Side-chain edits in a minibinder against succinyl-CoA--3-ketoacid-CoA transferase

The target is a bacterial succinyl-CoA--3-ketoacid-CoA transferase.

Target sequence: MPAKFMTAKEAIALIPNGASMMVGGFGLSGQPMTLIDALLESDVCDLTVISNNVGQQGQGLGKLLLKDRLRKAIGTYFTSNPDVLRYQREGKLEVQLLPQGTFSEAIRLGGSGIAAFYTPTGAGTLLAEGKETKLFDGREYVLERSLRADIALIKAYKADRYGNLIYYKTARNFNPLMAMAADLTIAEVDEVVEIGELDPEKIVTPHLFVDVVVCREVSV

Starting binder sequence: DDYTDEIEIIVIPNPMAPEFMGLPPDIEMIDVYVFRQNKNGKWILVASNPMPEEDFEDYEEEVTA

Structure prediction before any mutation:
């Protein structure tokens, strides 16, 4: 089915309290800021966020943290926002840390329907504490679980009217992986074009994986 | 916070970071995780930073000083 086009406010209304939610971006690059701002204006709370980082201090996802909207964060790069570890120490936020390559692979495999994988990353370190291990060819591997979420909030460059997506350079980052790893994928785009106007060889995310498109300027 | 003198530094190669950060693809990047132990014996994450591998020696000196 083609993606549904909505305002940011309409799209955010689909997110229940307590949802698990993947959010694209690396630092501030490729973050769906229009959707995050709409979340800030809503009352949605008790969220588990799955993102490389929790925005920056007081910016993007960092604002949601300061409004006490997050229960748990799963990611790779938490000290770029000093509020994250402060909230963890205060008991206000649960934190799950994964190495970045492990995080990326867990999302990719979750999108492919694979439940778990073994990786040598983190073996013999605190990152492996409490995880199952196994020897493969004499080398220790750690069992990691793949990641899926109820919701994905992603940022893309353009969508056509079906909801096929293209991305812009490094702003692509985790967005295509996350688009495939959620039950409901909401994409924020800079521009909507007509069917046939995207170069089919450049479509990174087929519309099959996109449920909702929000364009910053046209529908509202 | 009440940390002991115990510190654990974990270094993980990160070949994906140059692409995500818009850097030349041949820069050798690492993820660096720093844990300190609190008075109850629990390890607490106090830093997580991607950085070029060539910067690690100076960083390690800084965090262990």
């Amino acid at each position: 089915m083609p993606a549904k086009f909505m305002t940011a406010k309409e799209a955010i209304a689909l997110i229940p309290n307590g949802a698990s939610m993947m959010v694209g971006g690396f630092g501030l690059s490729g973050q769906p800021m229009t959707l995050i701002d709409a979340l800030l204006e809503s009352d949605v709370c008790d969220l588990t966020v799955i993102s490389n980082n929790v925005g920056q201090q007081g910016q993007g996802l960092g604002k949601l943290l300061l409004k006490d909207r997050l229960r748990k964060a799963i990611g790779t790069y938490f000290t770029s926002n000093p509020d994250v570890l402060r909230y963890q120490r205060e008991g206000k936020l649960e934190v799950q840390l994964l190495p970045q390559g492990t995080f990326s692979e867990a999302i990719r495999l979750g999108g492919s329907g694979i439940a778990a994988f073994y990786t040598p990353t983190g073996a013999g370190t605190l990152l492996a504490e409490g995880k199952e291990t196994k020897l493969f060819d004499g080398r220790e591997y750690v069992l990691e679980r793949s990641l899926r979420a109820d919701i994905a909030l992603i940022k893309a460059y353009k969508a056509d009217r079906y909801g096929n997506l293209i991305y812009y350079k490094t702003a692509r980052n985790f967005n295509p992986l996350m688009a495939m790893a959620a039950d409901l994928t909401i994409a924020e785009v800079d521009e909507v074009v007509e069917i046939g106007e995207l170069d089919p060889e450049k479509i990174v995310t087929p519309h099959l994986f996109v449920d909702v498109v929000v364009c910053r300027e046209v529908s509202v | 916070d009440d940390y002991t003198d115990e510190i654990e530094i974990i270094v993980i190669p990160n070949p994906m970071a140059p692409e995500f950060m818009g850097l030349p693809p041949d820069i050798e990047m690492i993820d660096v995780y720093v844990f300190r132990q609190n008075k109850n014996g629990k390890w607490i994450l106090v830093a997580s930073n991607p950085m070029p591998e060539e910067d690690f020696e100076d960083y390690e000196e800084e965090v262990t000083a």

The structures and binding effects described here, however plausible, are predictions and have not been measured.

Candidate 1 carries D1E+Y33W+N49I+P50Y. In the starting binder, D1 forms a salt bridge with target R89, Y33 rests against target L97 and L127, N49 grazes target Y77 and T79, and P50 lies against target Y77. Taken together, the edits appear to disfavor binding in the model, and they are dropped. The variant cannot be placed reliably on the target, so contacts offer no explanation.

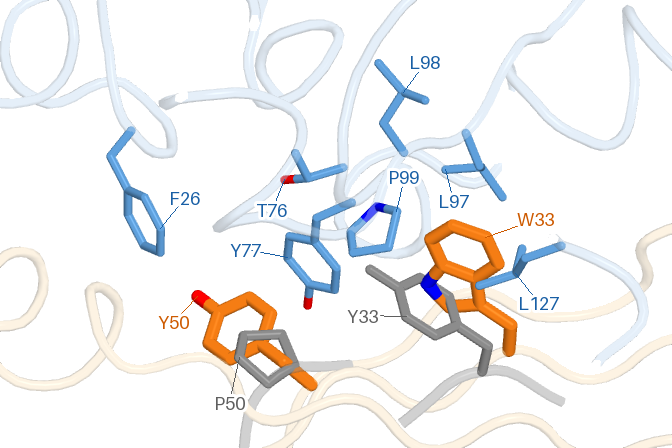
Binder edits Y33W and P50Y near target Y77, L97 and L127, with old side chains gray, new ones orange and target residues blue. Throughout, dashed lines are the polar contacts of just the one model drawn; some don't hold up in repeat predictions, and the text doesn't count them.

Candidate 2 carries N49L, replacing the third-strand asparagine that grazes target Y77 and T79. From what the model says, N49L likely enhances binding, and this becomes the best design so far. The leucine makes equally light contact, but hydrogen bonds shift elsewhere: binder N14 gains one to target Y77, binder Y33 gains them to target T76 and the Q100 backbone, and binder D31 loses its bond to that backbone. The benefit may be indirect, perhaps because leucine suits a strand better than asparagine does.

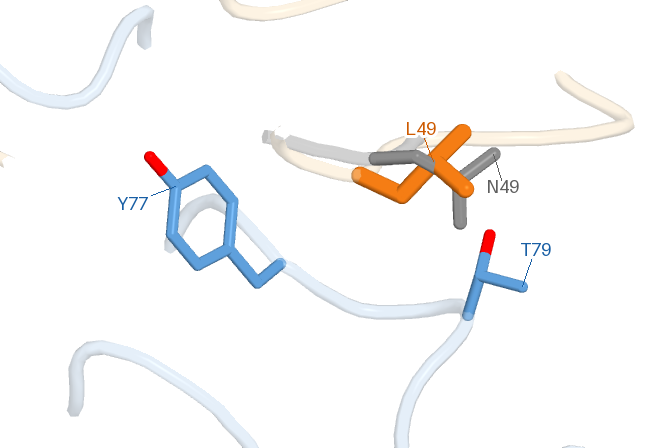
Binder edit N49L beside target Y77 and T79.

Candidate 3 carries N14D+A17T+V46T+L49D. Binder N14 hydrogen-bonds to target Y77 and Q100, while A17, V46 and L49 only brush the target. With these edits, the binder is expected to bind less tightly, and none is kept. T17 gains hydrogen bonds to target Q100, and D49 one to target T79, but D14 loses the asparagine's bonds and binder Y33 loses its own. The cost of partly desolvating two new carboxylates may contribute, though no edit can be singled out.

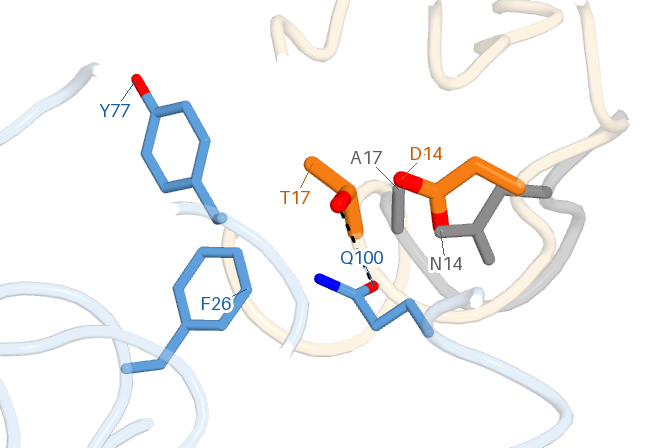
Binder edits A17T and N14D near target F26, Y77 and Q100.

Candidate 4 carries A47S, at a third-strand alanine in marginal contact with target T79 and L85. Taken on its own, A47S is predicted to disfavor binding, so alanine stays. Serine keeps those faint contacts without gaining a hydrogen bond to the target, while binder Y33 loses its hold on target P99 and the Q100 backbone. A hydroxyl beside a leucine may be poorly compensated for the water it gives up.

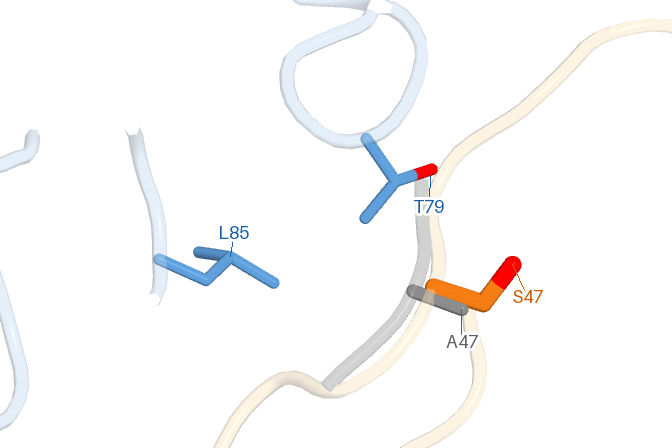
Binder edit A47S beside target T79 and L85.

Candidate 5 carries Y33F in the second strand. The tyrosine sits against target L97, P99 and L127 and hydrogen-bonds to target T76 and the Q100 backbone. The model suggests that Y33F enhances binding, making this the best design so far. Phenylalanine keeps the nonpolar contacts, and binder D31 regains its bond to the target Q100 backbone. This largely hydrophobic site probably needs only the ring, and the hydroxyl may compete with binder D31 for a partner.

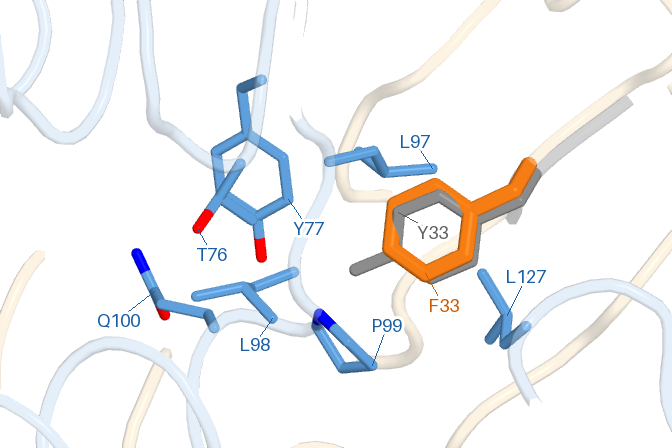
Binder edit Y33F among target T76, L97, P99, Q100 and L127.

Candidate 6 carries Y3F+E19R+F20M+P52K. In the binder's helix, E19 forms a salt bridge with target R172, and F20 lies against target F26, Q100, N173 and F174. Binder Y3 grazes target R89, and P52 has no lasting contact. With these edits, the binder is expected to bind more tightly, and all four pass into the best design so far. F3 settles against target R89, M20 keeps the old contacts except target Q100, R19 gives up the salt bridge, and K52 remains free of the target. Closer packing by F3 or the flexibility of M20 could be responsible, but their shares cannot be separated.

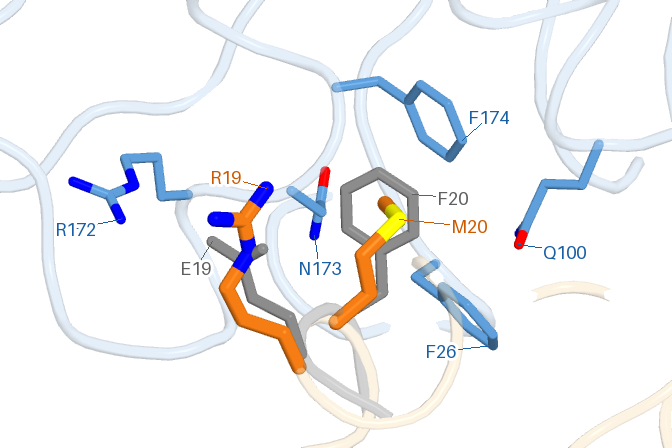
Binder edits F20M and E19R near target F26, R172, N173 and F174.

Candidate 7 carries F33Y, returning the hydroxyl to a ring that contacts target T76, L97, P99 and L127. On its own, F33Y appears to disfavor binding in the model, and phenylalanine is retained. The tyrosine makes no hydrogen bond to the target and loses contact with target T76, while binder D31 again loses its bond to the target Q100 backbone. As in candidate 5, the site seems to prefer a plain ring.

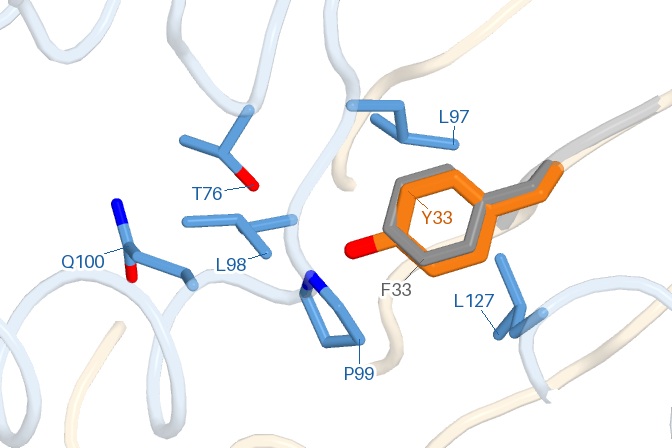
Binder edit F33Y among target T76, L97, P99, Q100 and L127.

Candidate 8 carries M21N, at a helix methionine that leans on target F26. From what the model says, M21N likely diminishes binding, and it is set aside. Asparagine still reaches target F26, but a short polar amide is probably a poorer partner for an aromatic ring than methionine's long, polarizable side chain.

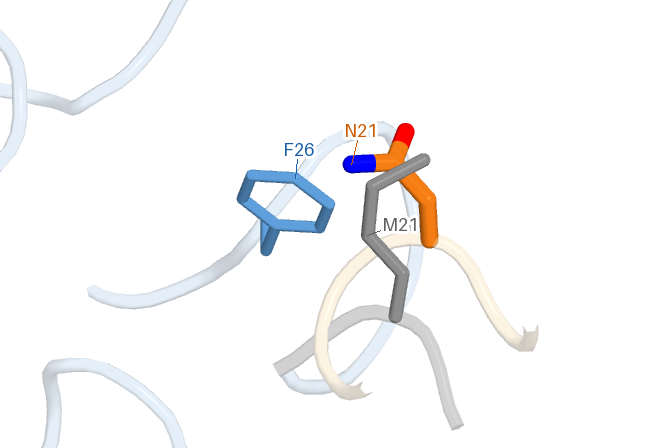
Binder edit M21N beside target F26.

Candidate 9 carries S48Y in the third strand. The serine side chain hydrogen-bonds to the backbone of target T76 and F78, and its main chain pairs with target F78 and T79. With S48Y, the binder is expected to bind much less tightly, so serine stays. Tyrosine finds new contacts, including bonds to the backbone of target L98 and Q100, but the original pairing disappears and binder F33, I44 and L45 each lose a contact. The large ring probably wedges the strand away from the target.

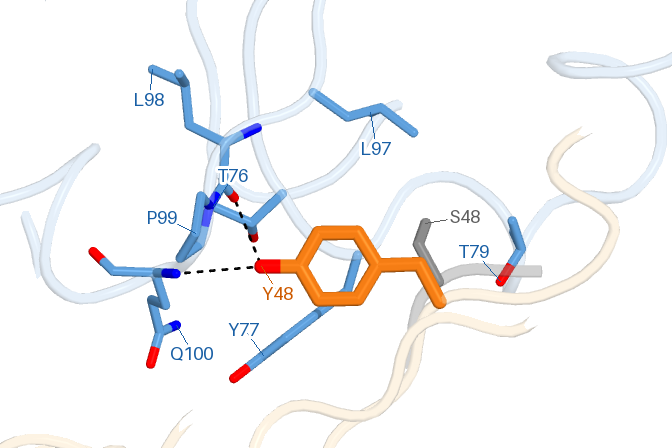
Binder edit S48Y among target T76, Y77, T79, L97, L98 and Q100.

Candidate 10 carries E8W, at a first-strand glutamate lying against target L126. Taken on its own, E8W is predicted to disfavor binding and is not kept. Tryptophan touches both target T125 and L126, so the contacts do not explain the decline; a larger hydrophobic side chain is not automatically a gain.

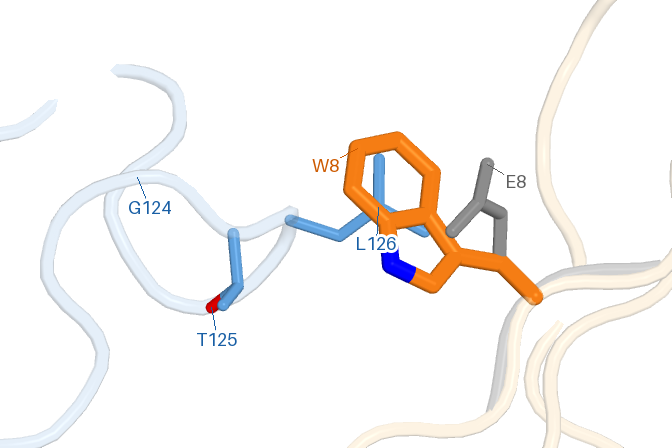
Binder edit E8W beside target G124, T125 and L126.

Candidate 11 carries R19K+F33H+F35W+L45R. Binder R19 grazes target T170, while F33, F35 and L45 together cover a patch that includes target L85, L97, P99, L126 and L127. The model indicates that these edits greatly diminish binding, and they are discarded. No dependable bound structure emerges. Placing polar histidine and charged arginine against leucines is a plausible cause, although the bulk of W35 may also matter.

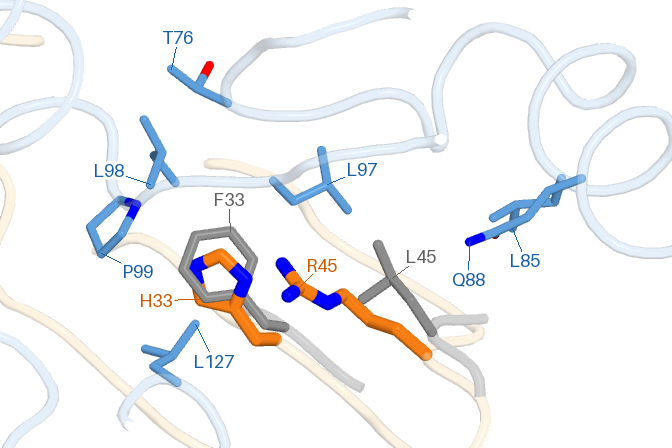
Binder edits L45R and F33H near target L85, L97, P99 and L127.

Candidate 12 carries D31H in the second strand. The aspartate rests on target Y77 and hydrogen-bonds to it and to the target Q100 backbone. With D31H, the binder is expected to bind far less tightly, and aspartate is retained. Histidine keeps the bond to target Q100 and touches target T76, Y77 and P99, but the bond to Y77 is gone. Binder F33, I44 and L45 also lose contacts, suggesting that the ring unsettles the neighboring sheet.

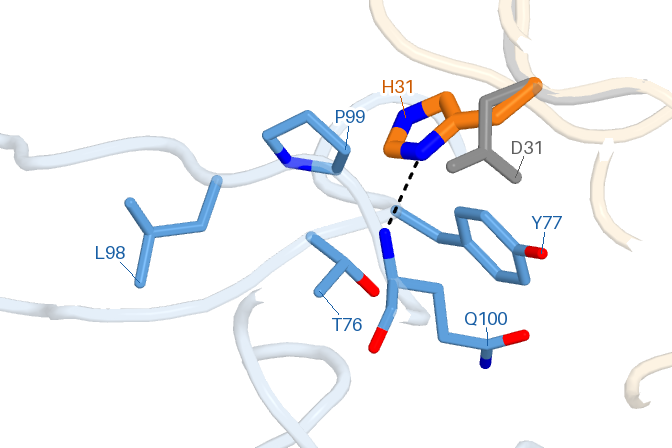
Binder edit D31H among target T76, Y77, P99 and Q100.

Candidate 13 carries E8L+I10S+M20F+L45M. Binder E8 touches target L126, I10 spans target T125 to L127, M20 meets target F26, N173 and F174, and L45 bridges target L85 and L97. Taken together, the edits are predicted to disfavor binding strongly, and none is kept. L8 holds its contact and F20 adds target Q100, but S10 loses both leucines and M45 trades target L85 for F78. Binder S48 also loses its main-chain pairing. Thinner hydrophobic cover and a displaced strand are likely reasons, though no single edit can be blamed.

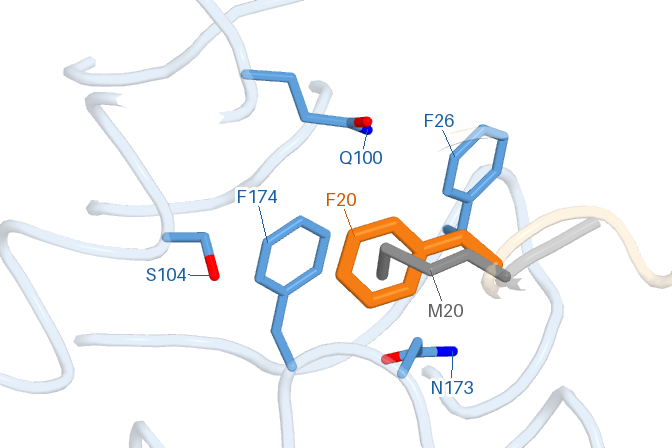
Binder edit M20F near target F26, Q100, N173 and F174.

Candidate 14 carries I10V, shortening the first-strand isoleucine that spans target T125, L126 and L127. From what the model says, I10V likely has little effect on binding, and the best design so far is unchanged. Valine gives up target L126 but holds the other two, so a smaller branched, nonpolar residue seems sufficient.

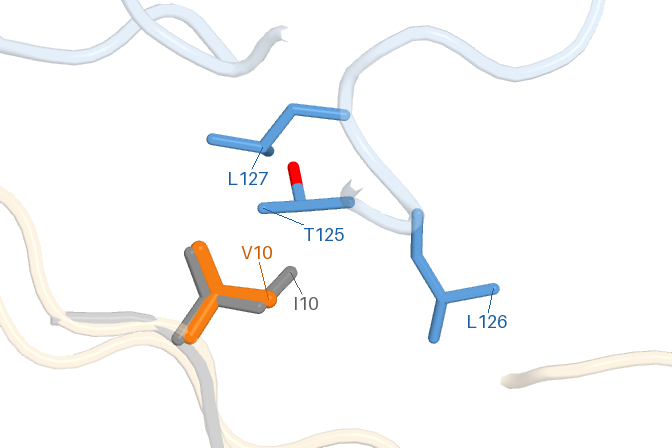
Binder edit I10V beside target T125, L126 and L127.

Candidate 15 carries M16E+M21F+M29Y+P50L. Binder M16, M21 and P50 touch target S104, F26 and Y77, respectively, and M29 has no persistent contact. With these edits, the binder is expected to bind about as tightly, and they are not adopted. F21 extends to target Q100 and F174, L50 keeps target Y77, and E16 and Y29 make no stable contact, while binder M20 loses target F26. Gains and losses may cancel.

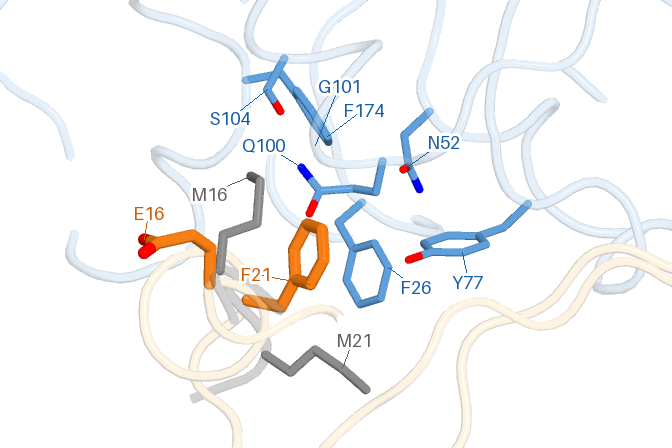
Binder edits M21F and M16E near target F26, Q100, S104 and F174.

Candidate 16 carries D31T, replacing the aspartate that links target Y77 and the Q100 backbone. Taken on its own, D31T appears to disfavor binding sharply in the model, and it is rejected. Threonine has no lasting contact with the target, binder N14 loses its bond to target Y77, and binder I12 and I44 lose packing. Together with D31H, this suggests that aspartate's reach and hydrogen-bond acceptors organize the polar network around target Y77.

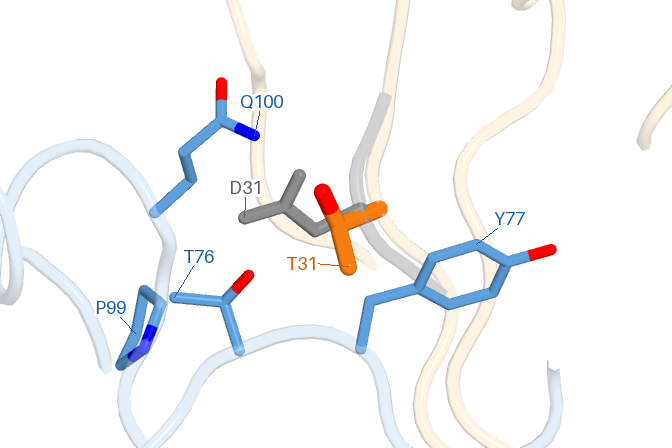
Binder edit D31T near target T76, Y77, P99 and Q100.

Candidate 17 carries A17V, at a helix alanine that just reaches target Q100. According to the model, A17V likely diminishes binding, so alanine stays. Valine adds only a glancing contact with target Y77. Its branched side chain may suit the helix less well, but the contacts give no clear reason.

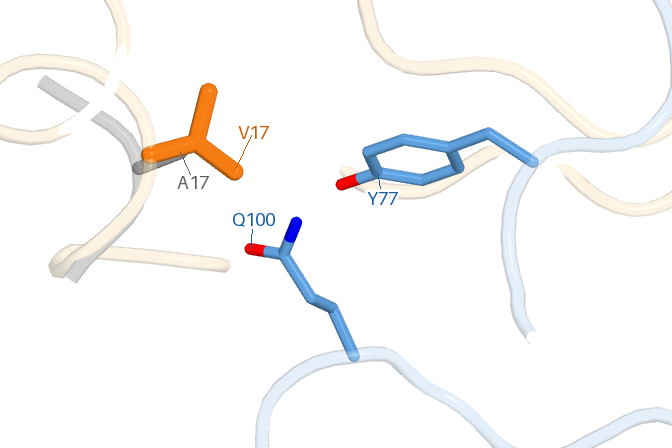
Binder edit A17V beside target Y77 and Q100.

The best design overall is candidate 6, which differs from the start by Y3F+E19R+F20M+Y33F+N49L+P52K. It is predicted to bind far better than the starting binder, and its interface is modelled with confidence.

Final binder sequence: DDFTDEIEIIVIPNPMAPRMMGLPPDIEMIDVFVFRQNKNGKWILVASLPMKEEDFEDYEEEVTA

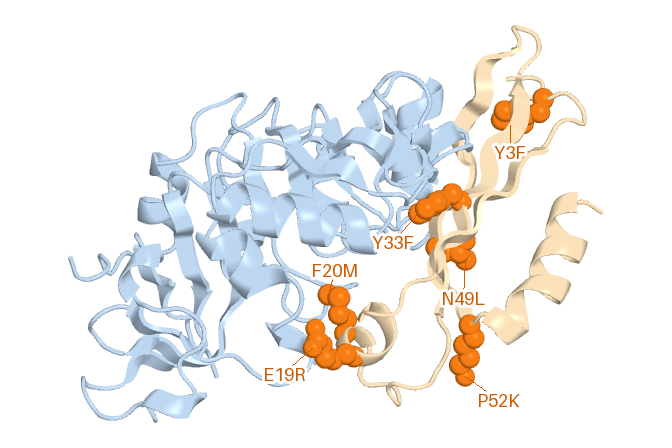
The whole final complex, with the target pale blue, the binder pale orange and side chains that differ from the start as orange spheres.

The predictions favor a binder with a precise polar center surrounded by nonpolar packing. At the center, binder position 48 calls for a small serine that lets the main chain pair with target F78 and T79, and position 31 for an aspartate that, alongside binder N14, bonds to target Y77 and Q100. Around them, the favored design has phenylalanine at position 33 against target L97, P99 and L127, isoleucine or valine at position 10, and hydrophobic F35 and L45 over the target's leucines. Nonpolar residues at binder positions 20 and 21 cover target F26 and F174, and leucine is preferred to asparagine at position 49. The predictions argue against a bulky ring at binder position 48 or 8, histidine or threonine at 31, a hydroxyl at 33 or 47, a short polar residue at 21 and valine at 17, even where such edits add contacts.